# Minibinder design against an Activator of Hsp90 ATPase homologue 1/2-like protein

The target is an Activator of Hsp90 ATPase homologue 1/2-like C-terminal domain-containing protein from Planococcaceae.

Target sequence: MRAEIIQDKQGYTATFSRTLAHTPQSVWQMLTDNQKLKQWFSELSVEDLKEGGTMRFDFEDGSYEELAILEYEEGSILGFEWWKDQVHFEVRSLNRDTQLLLIETIRQITPHTAKDLTGWHVCLDVIQARLDGAEIDRDQEWQKELPEYERLLDSLTGSLG

Starting binder: MPILTFRFPGNATIEIYADGDFEVIDEEEYNELTDEEKEEVERLARLAARFARRNGPAIFLLYQRILELFERRRRRRRQ

Backbone model:
């Protein structure tokens, strides 16, 4: 399911929602256990898991960036800086399933916003596949979804012209 | 053919190639960056080439880093 994007005074909010046939604990571990994180986002890791703590983004040249954890609630909420934007994960019980929300605040749509949204979409597809014990072709998912996110953003920015 | 194009509205456009080289289109704003800032653009472009079409959130992060260099130059111009 593709993100819903809402314009507000501060810019835009993109909300991804997935219903997963797995426990909240197992979904939470996909977000917070570094061995699990590597399965869907190998550059990203937890350095200090708490409010005011740190996510770490490792670049391939040995440099890295520290991203402040802005919101933290054990088992349910992990929100952190994404440069000047914010990324917020939320894990909720939903009957026998788990709802995983990914909410990104976006100050400004840029020529690269579609790539960012597509990347998060594919990350969520990989999370589900890993929990299900299934194989997934990330490049194929990317190629399929990128034009859809480009069209979605074009409809938002071109609706007034 | 570039593998990635960074368009900075109101600023330069940077075309990035698979080997990490890049070409600047409408280079006026780029030419006003300091030597240190140009070196950082080169580093960020090489990193972006490595992430290319496979890691969109990483590409976005690198794009934002380059955008900040142009915004820093813009702030200097106003002062």
């Amino acid at each position: 399911m593709r993100a819903e994007i809402i314009q507000d005074k501060q810019g835009y909010t993109a909300t991804f929602s997935r219903t997963l046939a797995h426990t909240p604990q197992s979904v939470w571990q996909m977000l917070t256990d570094n061995q699990k994180l590597k399965q869907w986002f190998s550059e990203l890791s937890v350095e200090d898991l708490k409010e005011g703590g740190t996510m770490r983004f490792d670049f391939e040249d040995g440099s890295y960036e520290e991203l402040a954890i802005l919101e933290y609630e054990e088992g349910s909420i992990l929100g952190f800086e994404w440069w000047k934007d914010q990324v917020h994960f939320e894990v909720r019980s939903l009957n026998r399933d788990t709802q995983l929300l990914l909410i990104e605040t976006i100050r400004q749509i840029t020529p690269h916003t579609a790539k960012d949204l597509t990347g998060w979409h594919v990350c969520l597809d990989v999370i589900q596949a890993r929990l299900d014990g299934a194989e997934i072709d990330r490049d194929q998912e990317w190629q399929k979804e990128l034009p859809e996110y480009e069209r979605l953003l074009d409809s938002l920015t071109g609706s007034l012209g | 053919m570039p593998i990635l194009t960074f368009r900075f509205p109101g600023n330069a456009t940077i075309e990035i190639y698979a080997d990490g080289d890049f070409e600047v289109i409408d280079e006026e704003e780029y030419n006003e960056l300091t030597d240190e800032e140009k070196e950082e653009v080169e580093r960020l472009a090489r990193l972006a080439a490595r992430f290319a079409r496979r890691n969109g959130p990483a590409i976005f992060l690198l794009y934002q880093r380059i955008l900040e260099l142009f915004e820093r130059r813009r702030r200097r111009r106003r002062q």

All structures here are modelled, and every effect on binding comes from computation rather than experiment.

## Step 1: F6Y

With F6Y, in the binder's first strand, computed binding stays level with that of the starting design, which remains the reference. Either ring rests against target H112, and the added hydroxyl finds no partner. A salt bridge appears elsewhere, between binder R50 and target E60, without evident benefit.

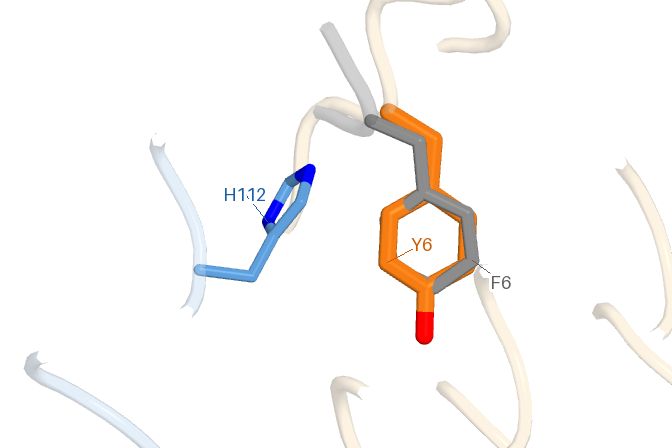
F6Y beside target H112, with the old side chain in gray, the new one in orange and the target in blue. These views use one predicted model apiece and draw its polar contacts as dashes; the text goes by what most predictions agree on, which may be fewer bonds.

## Step 2: P57A

P57A, in the loop before the binder's third helix, leaves computed binding about the same and is not kept. Proline sits among target F41, W82, G119 and W120. Alanine gives up only W82, so a smaller nonpolar residue seems adequate in this aromatic pocket.

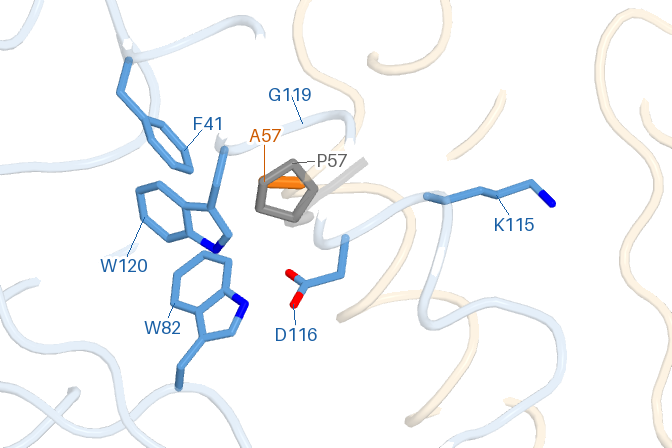
P57A among target F41, W82, G119 and W120.

## Step 3: Q64M

Q64M, on the third helix, makes no real difference to predicted binding and is set aside. Methionine is similar in length to glutamine and lies against target W83 as glutamine does. Binder R50 pairs with target E60, while binder F51 leaves target F59.

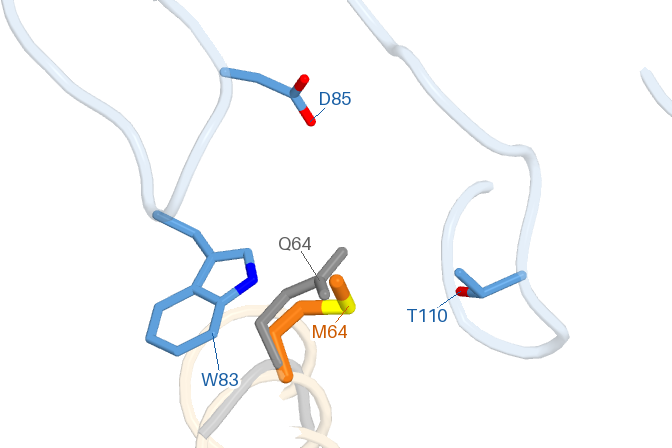
Q64M with target W83, D85 and T110.

## Step 4: T5V

Computed binding holds steady with T5V in the first strand, so threonine stays. Its backbone hydrogen bond to target H112 disappears, and valine only grazes target H112 and K115. That bond appears dispensable.

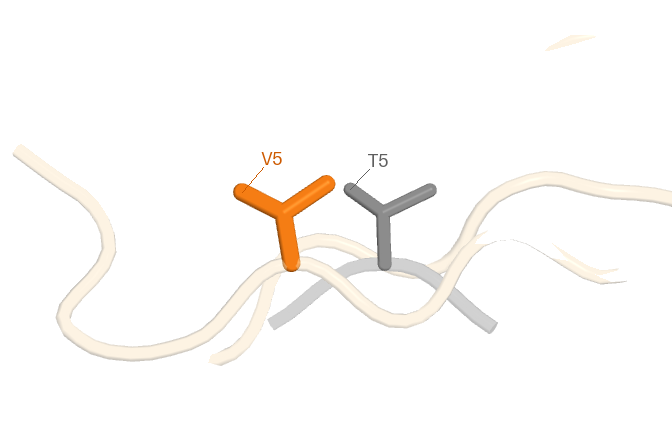
T5V, with no target residue near enough to be drawn.

## Step 5: F51Y

F51Y, on the second helix, gives an equivalent predicted binder and is not adopted. Tyrosine keeps the contacts with target E43 and F59 and reaches target E60, hydrogen bonding to its backbone. Binder F60 meanwhile loses target H112, which may offset the gain.

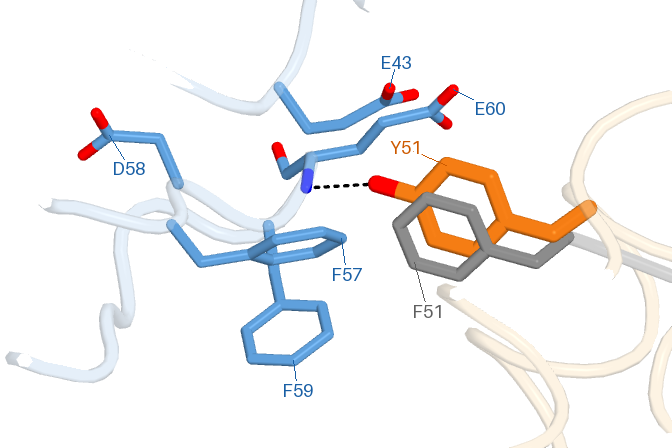
F51Y with target E43, F59 and E60.

## Step 6: F6T

The strand replacement F6T is a poorer predicted binder and is dropped. Phenylalanine lies against target H112, but the threonine variant cannot be placed reliably on the target, so its contacts are unknown. A short, polar side chain may be unable to supply the packing needed here.

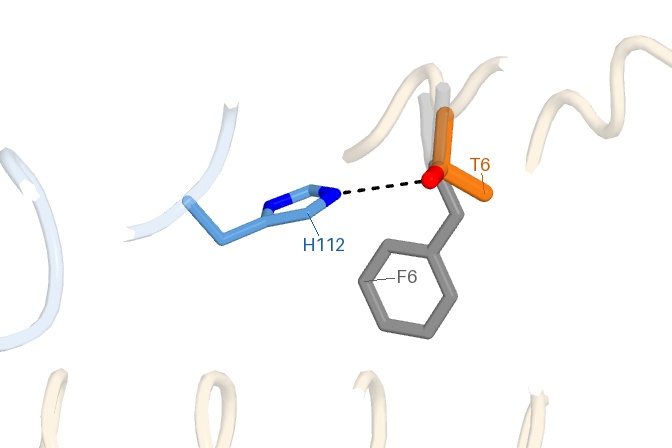
F6T near target H112.

## Step 7: I59L

With I59L, in the third helix, computed binding goes up, and this design becomes the reference. Isoleucine only brushes target K115. Leucine packs against target H112 and K115, and its backbone hydrogen bonds to target D116. Branching farther from the backbone, leucine generally suits a helix better and may seat this one more comfortably.

The changes spread: new backbone hydrogen bonds join binder I3 to target K115 and binder N55 to target W142, while binder T5 loses its bond to target H112. The gain may therefore reflect the overall fit.

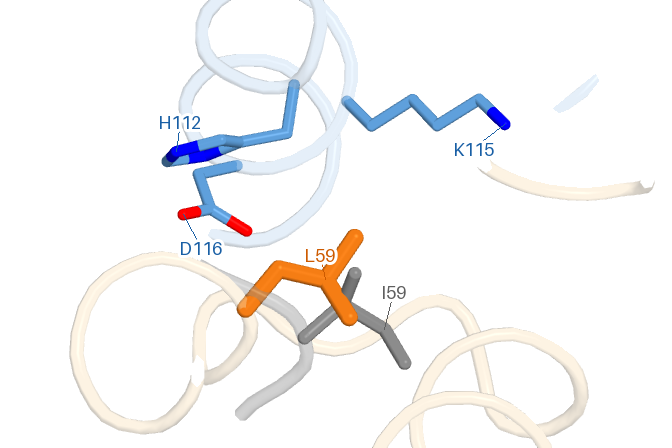
I59L with target H112, K115 and D116.

## Step 8: L61Y

Computed binding goes down with L61Y on the third helix, and leucine is retained. Leucine nestles among target F57, W82 and W83. Tyrosine keeps W83 but trades the other two for target F59 and E65, forming a hydrogen bond with the latter. The ring is probably too large for the original site, and the polar contact does not make up for leaving it.

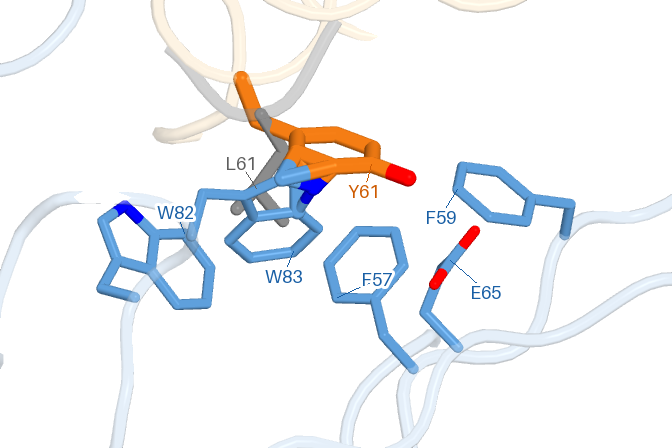
L61Y with target F57, F59, E65, W82 and W83.

## Step 9: A58Q

A58Q, near the start of the third helix, is a far better predicted binder and becomes the reference, carrying I59L along. Alanine touches only target F57. Glutamine keeps that contact, extends to target F41 and E43, and hydrogen bonds to E43. It seems to fill unused space, with a neutral amide suited to an acid bordered by aromatic rings.

Elsewhere, binder P9 settles against target T110 and P111, though binder I3, R43 and R50 lose hydrogen bonds.

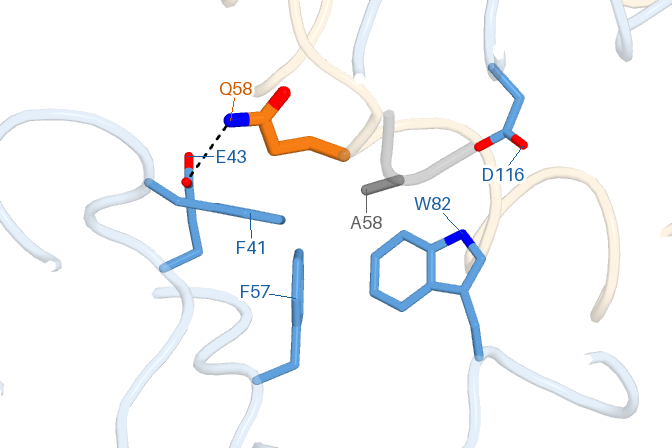
A58Q with target F41, E43 and F57.

## Step 10: L47N

L47N, on the second helix, leaves computed binding essentially unchanged and is not carried forward. Leucine lies against target F59 and D61, whereas asparagine hydrogen bonds to D61 instead. The polar contact apparently compensates for the lost packing, but no more.

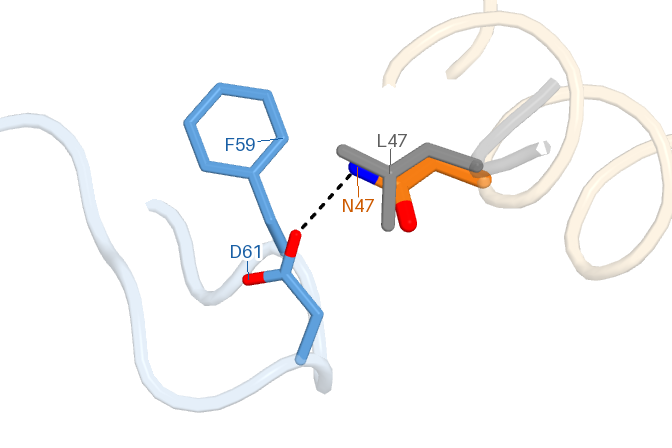
L47N with target F59 and D61.

## Step 11: N55K

The loop replacement N55K is neither a better nor a poorer predicted binder, and the reference stands. Both residues contact target R138 and W142, with a backbone hydrogen bond to R138. Lysine turns the hydrogen bond with target D139 into a salt bridge, whose benefit may be cancelled by the positive R138 next door.

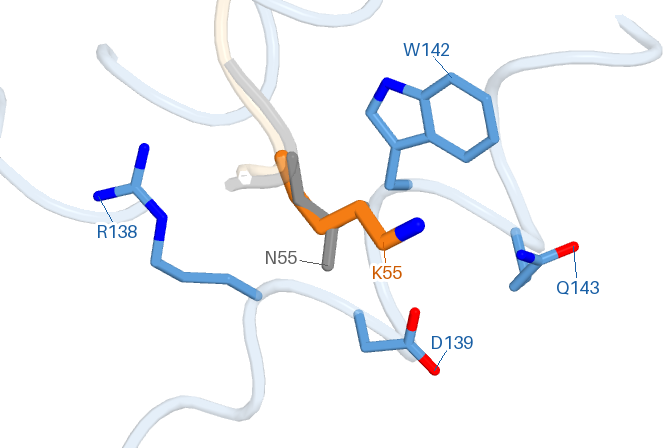
N55K with target R138, D139 and W142.

## Step 12: E68K

Computed binding goes down sharply with E68K, farther along the third helix, so the replacement is discarded. Glutamate lies against target W83 and forms a salt bridge with target K84. Lysine loses the bridge and scarcely reaches W83. Putting a positive charge where K84 had a negative partner is the likely cause, although binder P9 also leaves target T110 and P111.

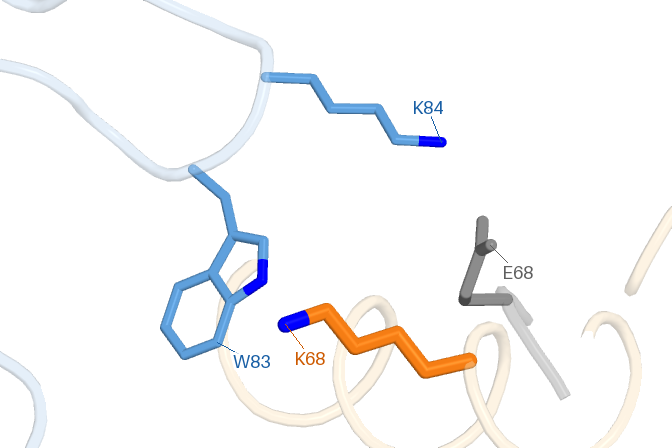
E68K with target W83 and K84.

## Step 13: L47V

L47V, on the second helix, is a better predicted binder and joins I59L and A58Q in the reference. Valine touches target F59 and D61 just as leucine does, so its own contacts do not explain the gain.

Other binder residues pick up hydrogen bonds: R43 to target S63, R50 to the backbone of target F59, and Q64 to target W83. A compact side chain may let the helices settle while preserving the nonpolar contact that asparagine gave up.

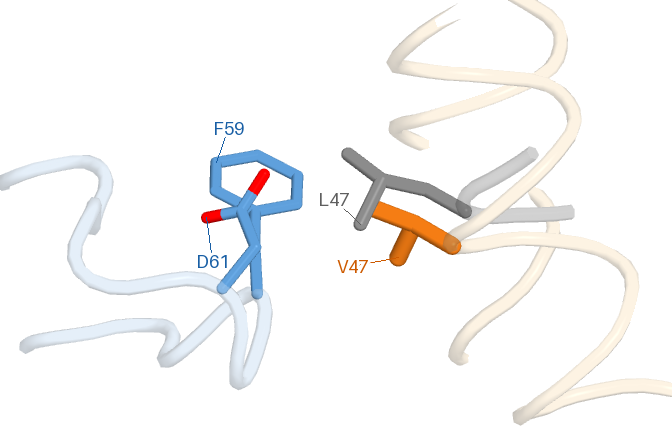
L47V with target F59 and D61.

## Step 14: L61I

Computed binding hardly moves with L61I on the third helix, and leucine stays. Isoleucine holds on to target F57 and W82 and exchanges target W83 for F59. Together with the tyrosine result, this suggests that the aromatic cluster accepts a medium aliphatic side chain of either shape.

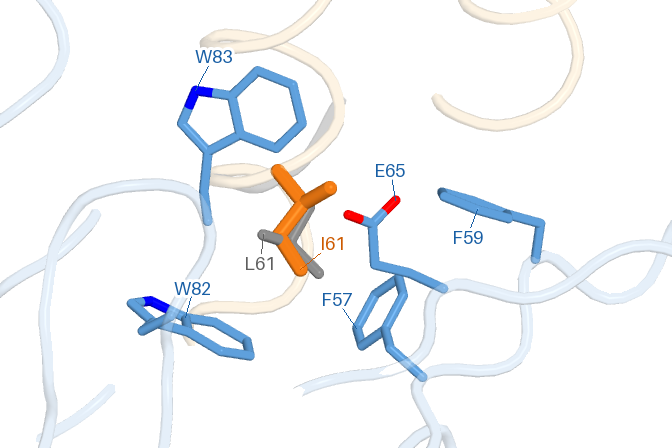
L61I with target F57, F59, W82 and W83.

## Step 15: Q58R

Q58R, in the third helix, is a much poorer predicted binder, so glutamine is kept. Arginine still contacts target E43 and F57, touches target F41, and replaces the hydrogen bond to E43 with a salt bridge. However, its charge comes close to target R138. Repulsion and extra bulk plausibly outweigh the bridge, whereas glutamine reaches the same acid without a charge.

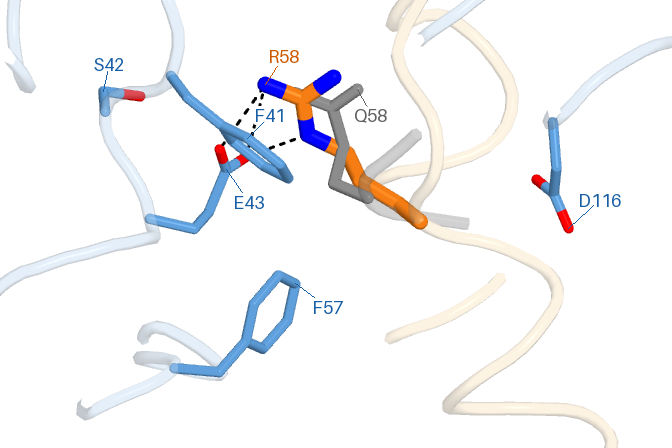
Q58R with target F41, E43 and F57.

## Step 16: R7E

R7E, in the first strand, yields a comparable predicted binder and is left out. Both side chains rest on target P111, and neither forms a salt bridge with the target. That probably explains why this charge reversal is tolerated when the one at binder position 68 is not.

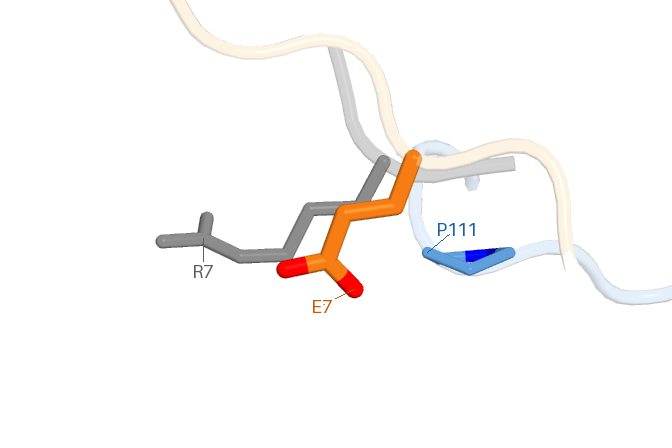
R7E beside target P111.

## Step 17: Y63Q

With Y63Q on the third helix, computed binding goes down steeply, and tyrosine remains. Its ring spans target T110 and H112, while glutamine reaches only H112. Binder F60 also loses contact with target W83, and binder Q64 loses its hydrogen bond to it. The broad ring seems to brace this stretch of helix in a way that a flexible amide cannot.

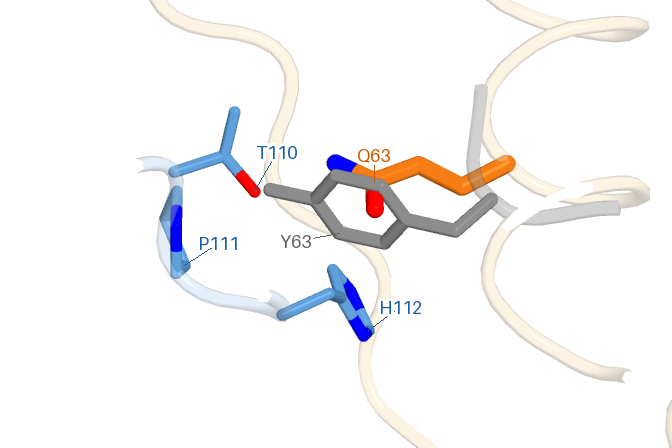
Y63Q with target T110, P111 and H112.

## Step 18: Q64M

On the current reference, Q64M again leaves computed binding much as it is and is not kept. This time glutamine has a hydrogen bond to target W83, which methionine gives up while still lying against the ring. The bond evidently adds little over packing alone.

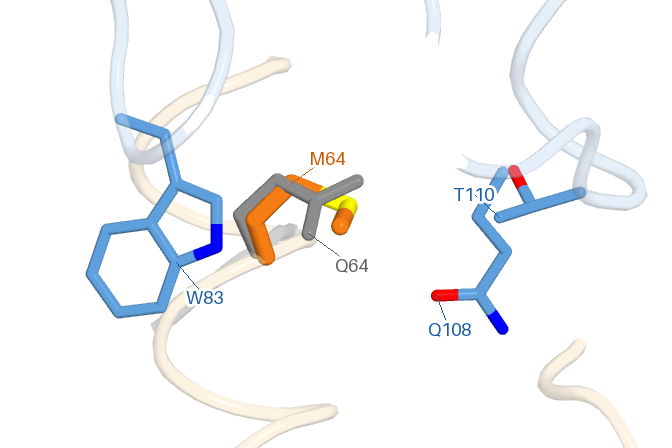
Q64M with target W83, Q108 and T110.

## Step 19: F6L

F6L, in the first strand, has no appreciable effect on computed binding, so the reference is unchanged. Leucine makes only glancing contact with target H112, where phenylalanine rests against it. Since tyrosine and leucine are tolerated and threonine is not, hydrophobic bulk may matter more than the H112 contact, perhaps by supporting the binder's own fold.

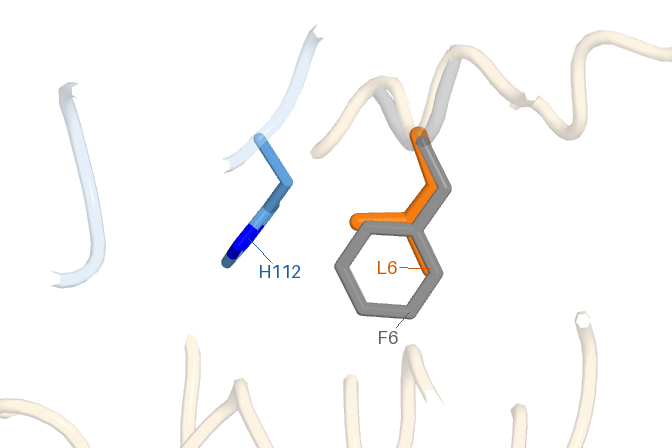
F6L near target H112.

## The resulting design: L47V+A58Q+I59L

The best design is the reference from step 13. It is a far better predicted binder than the starting design, and its interface is modelled with confidence.

Final binder: MPILTFRFPGNATIEIYADGDFEVIDEEEYNELTDEEKEEVERLARVAARFARRNGPQLFLLYQRILELFERRRRRRRQ

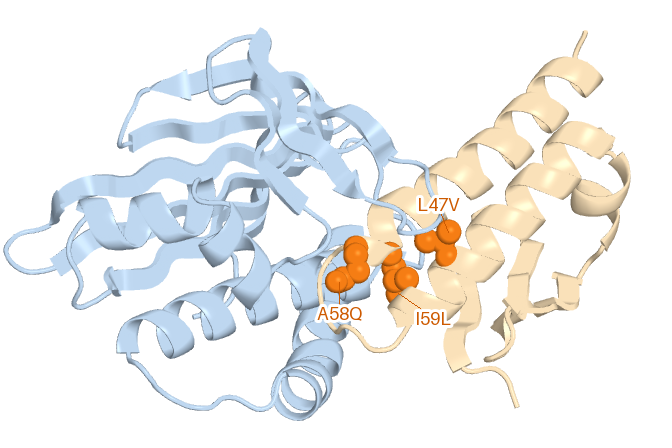
The whole final complex, with the target in pale blue, the binder in pale orange and the replaced side chains L47V+A58Q+I59L as orange spheres.

## What the predictions favor for this target

The interface centers on the binder's third helix and the preceding loop. Binder P57, F60, L61 and L62 cover an aromatic surface formed by target F41, F57, F59, W82, W83 and W120. The predictions favor leucine or isoleucine over tyrosine at position 61, and accept alanine at 57. Positions 60 and 62 are untested.

The largest predicted effects involve binder positions 58, 63 and 68. They favor neutral glutamine at 58 to reach target E43, tyrosine at 63 across target T110 and H112, and glutamate at 68 opposite target K84. Arginine at 58, glutamine at 63 and lysine at 68 are the replacements most clearly to avoid.

Valine at binder position 47 and leucine at 59 are also favored, possibly through overall fit, since L59 has no clear target contact in the final model. Position 6 is best kept large and hydrophobic, while 5, 7, 51, 55 and 64 tolerate the alternatives tried. An added hydrogen bond or salt bridge does not by itself ensure better predicted binding: the side chain must also suit the space and the charges around it.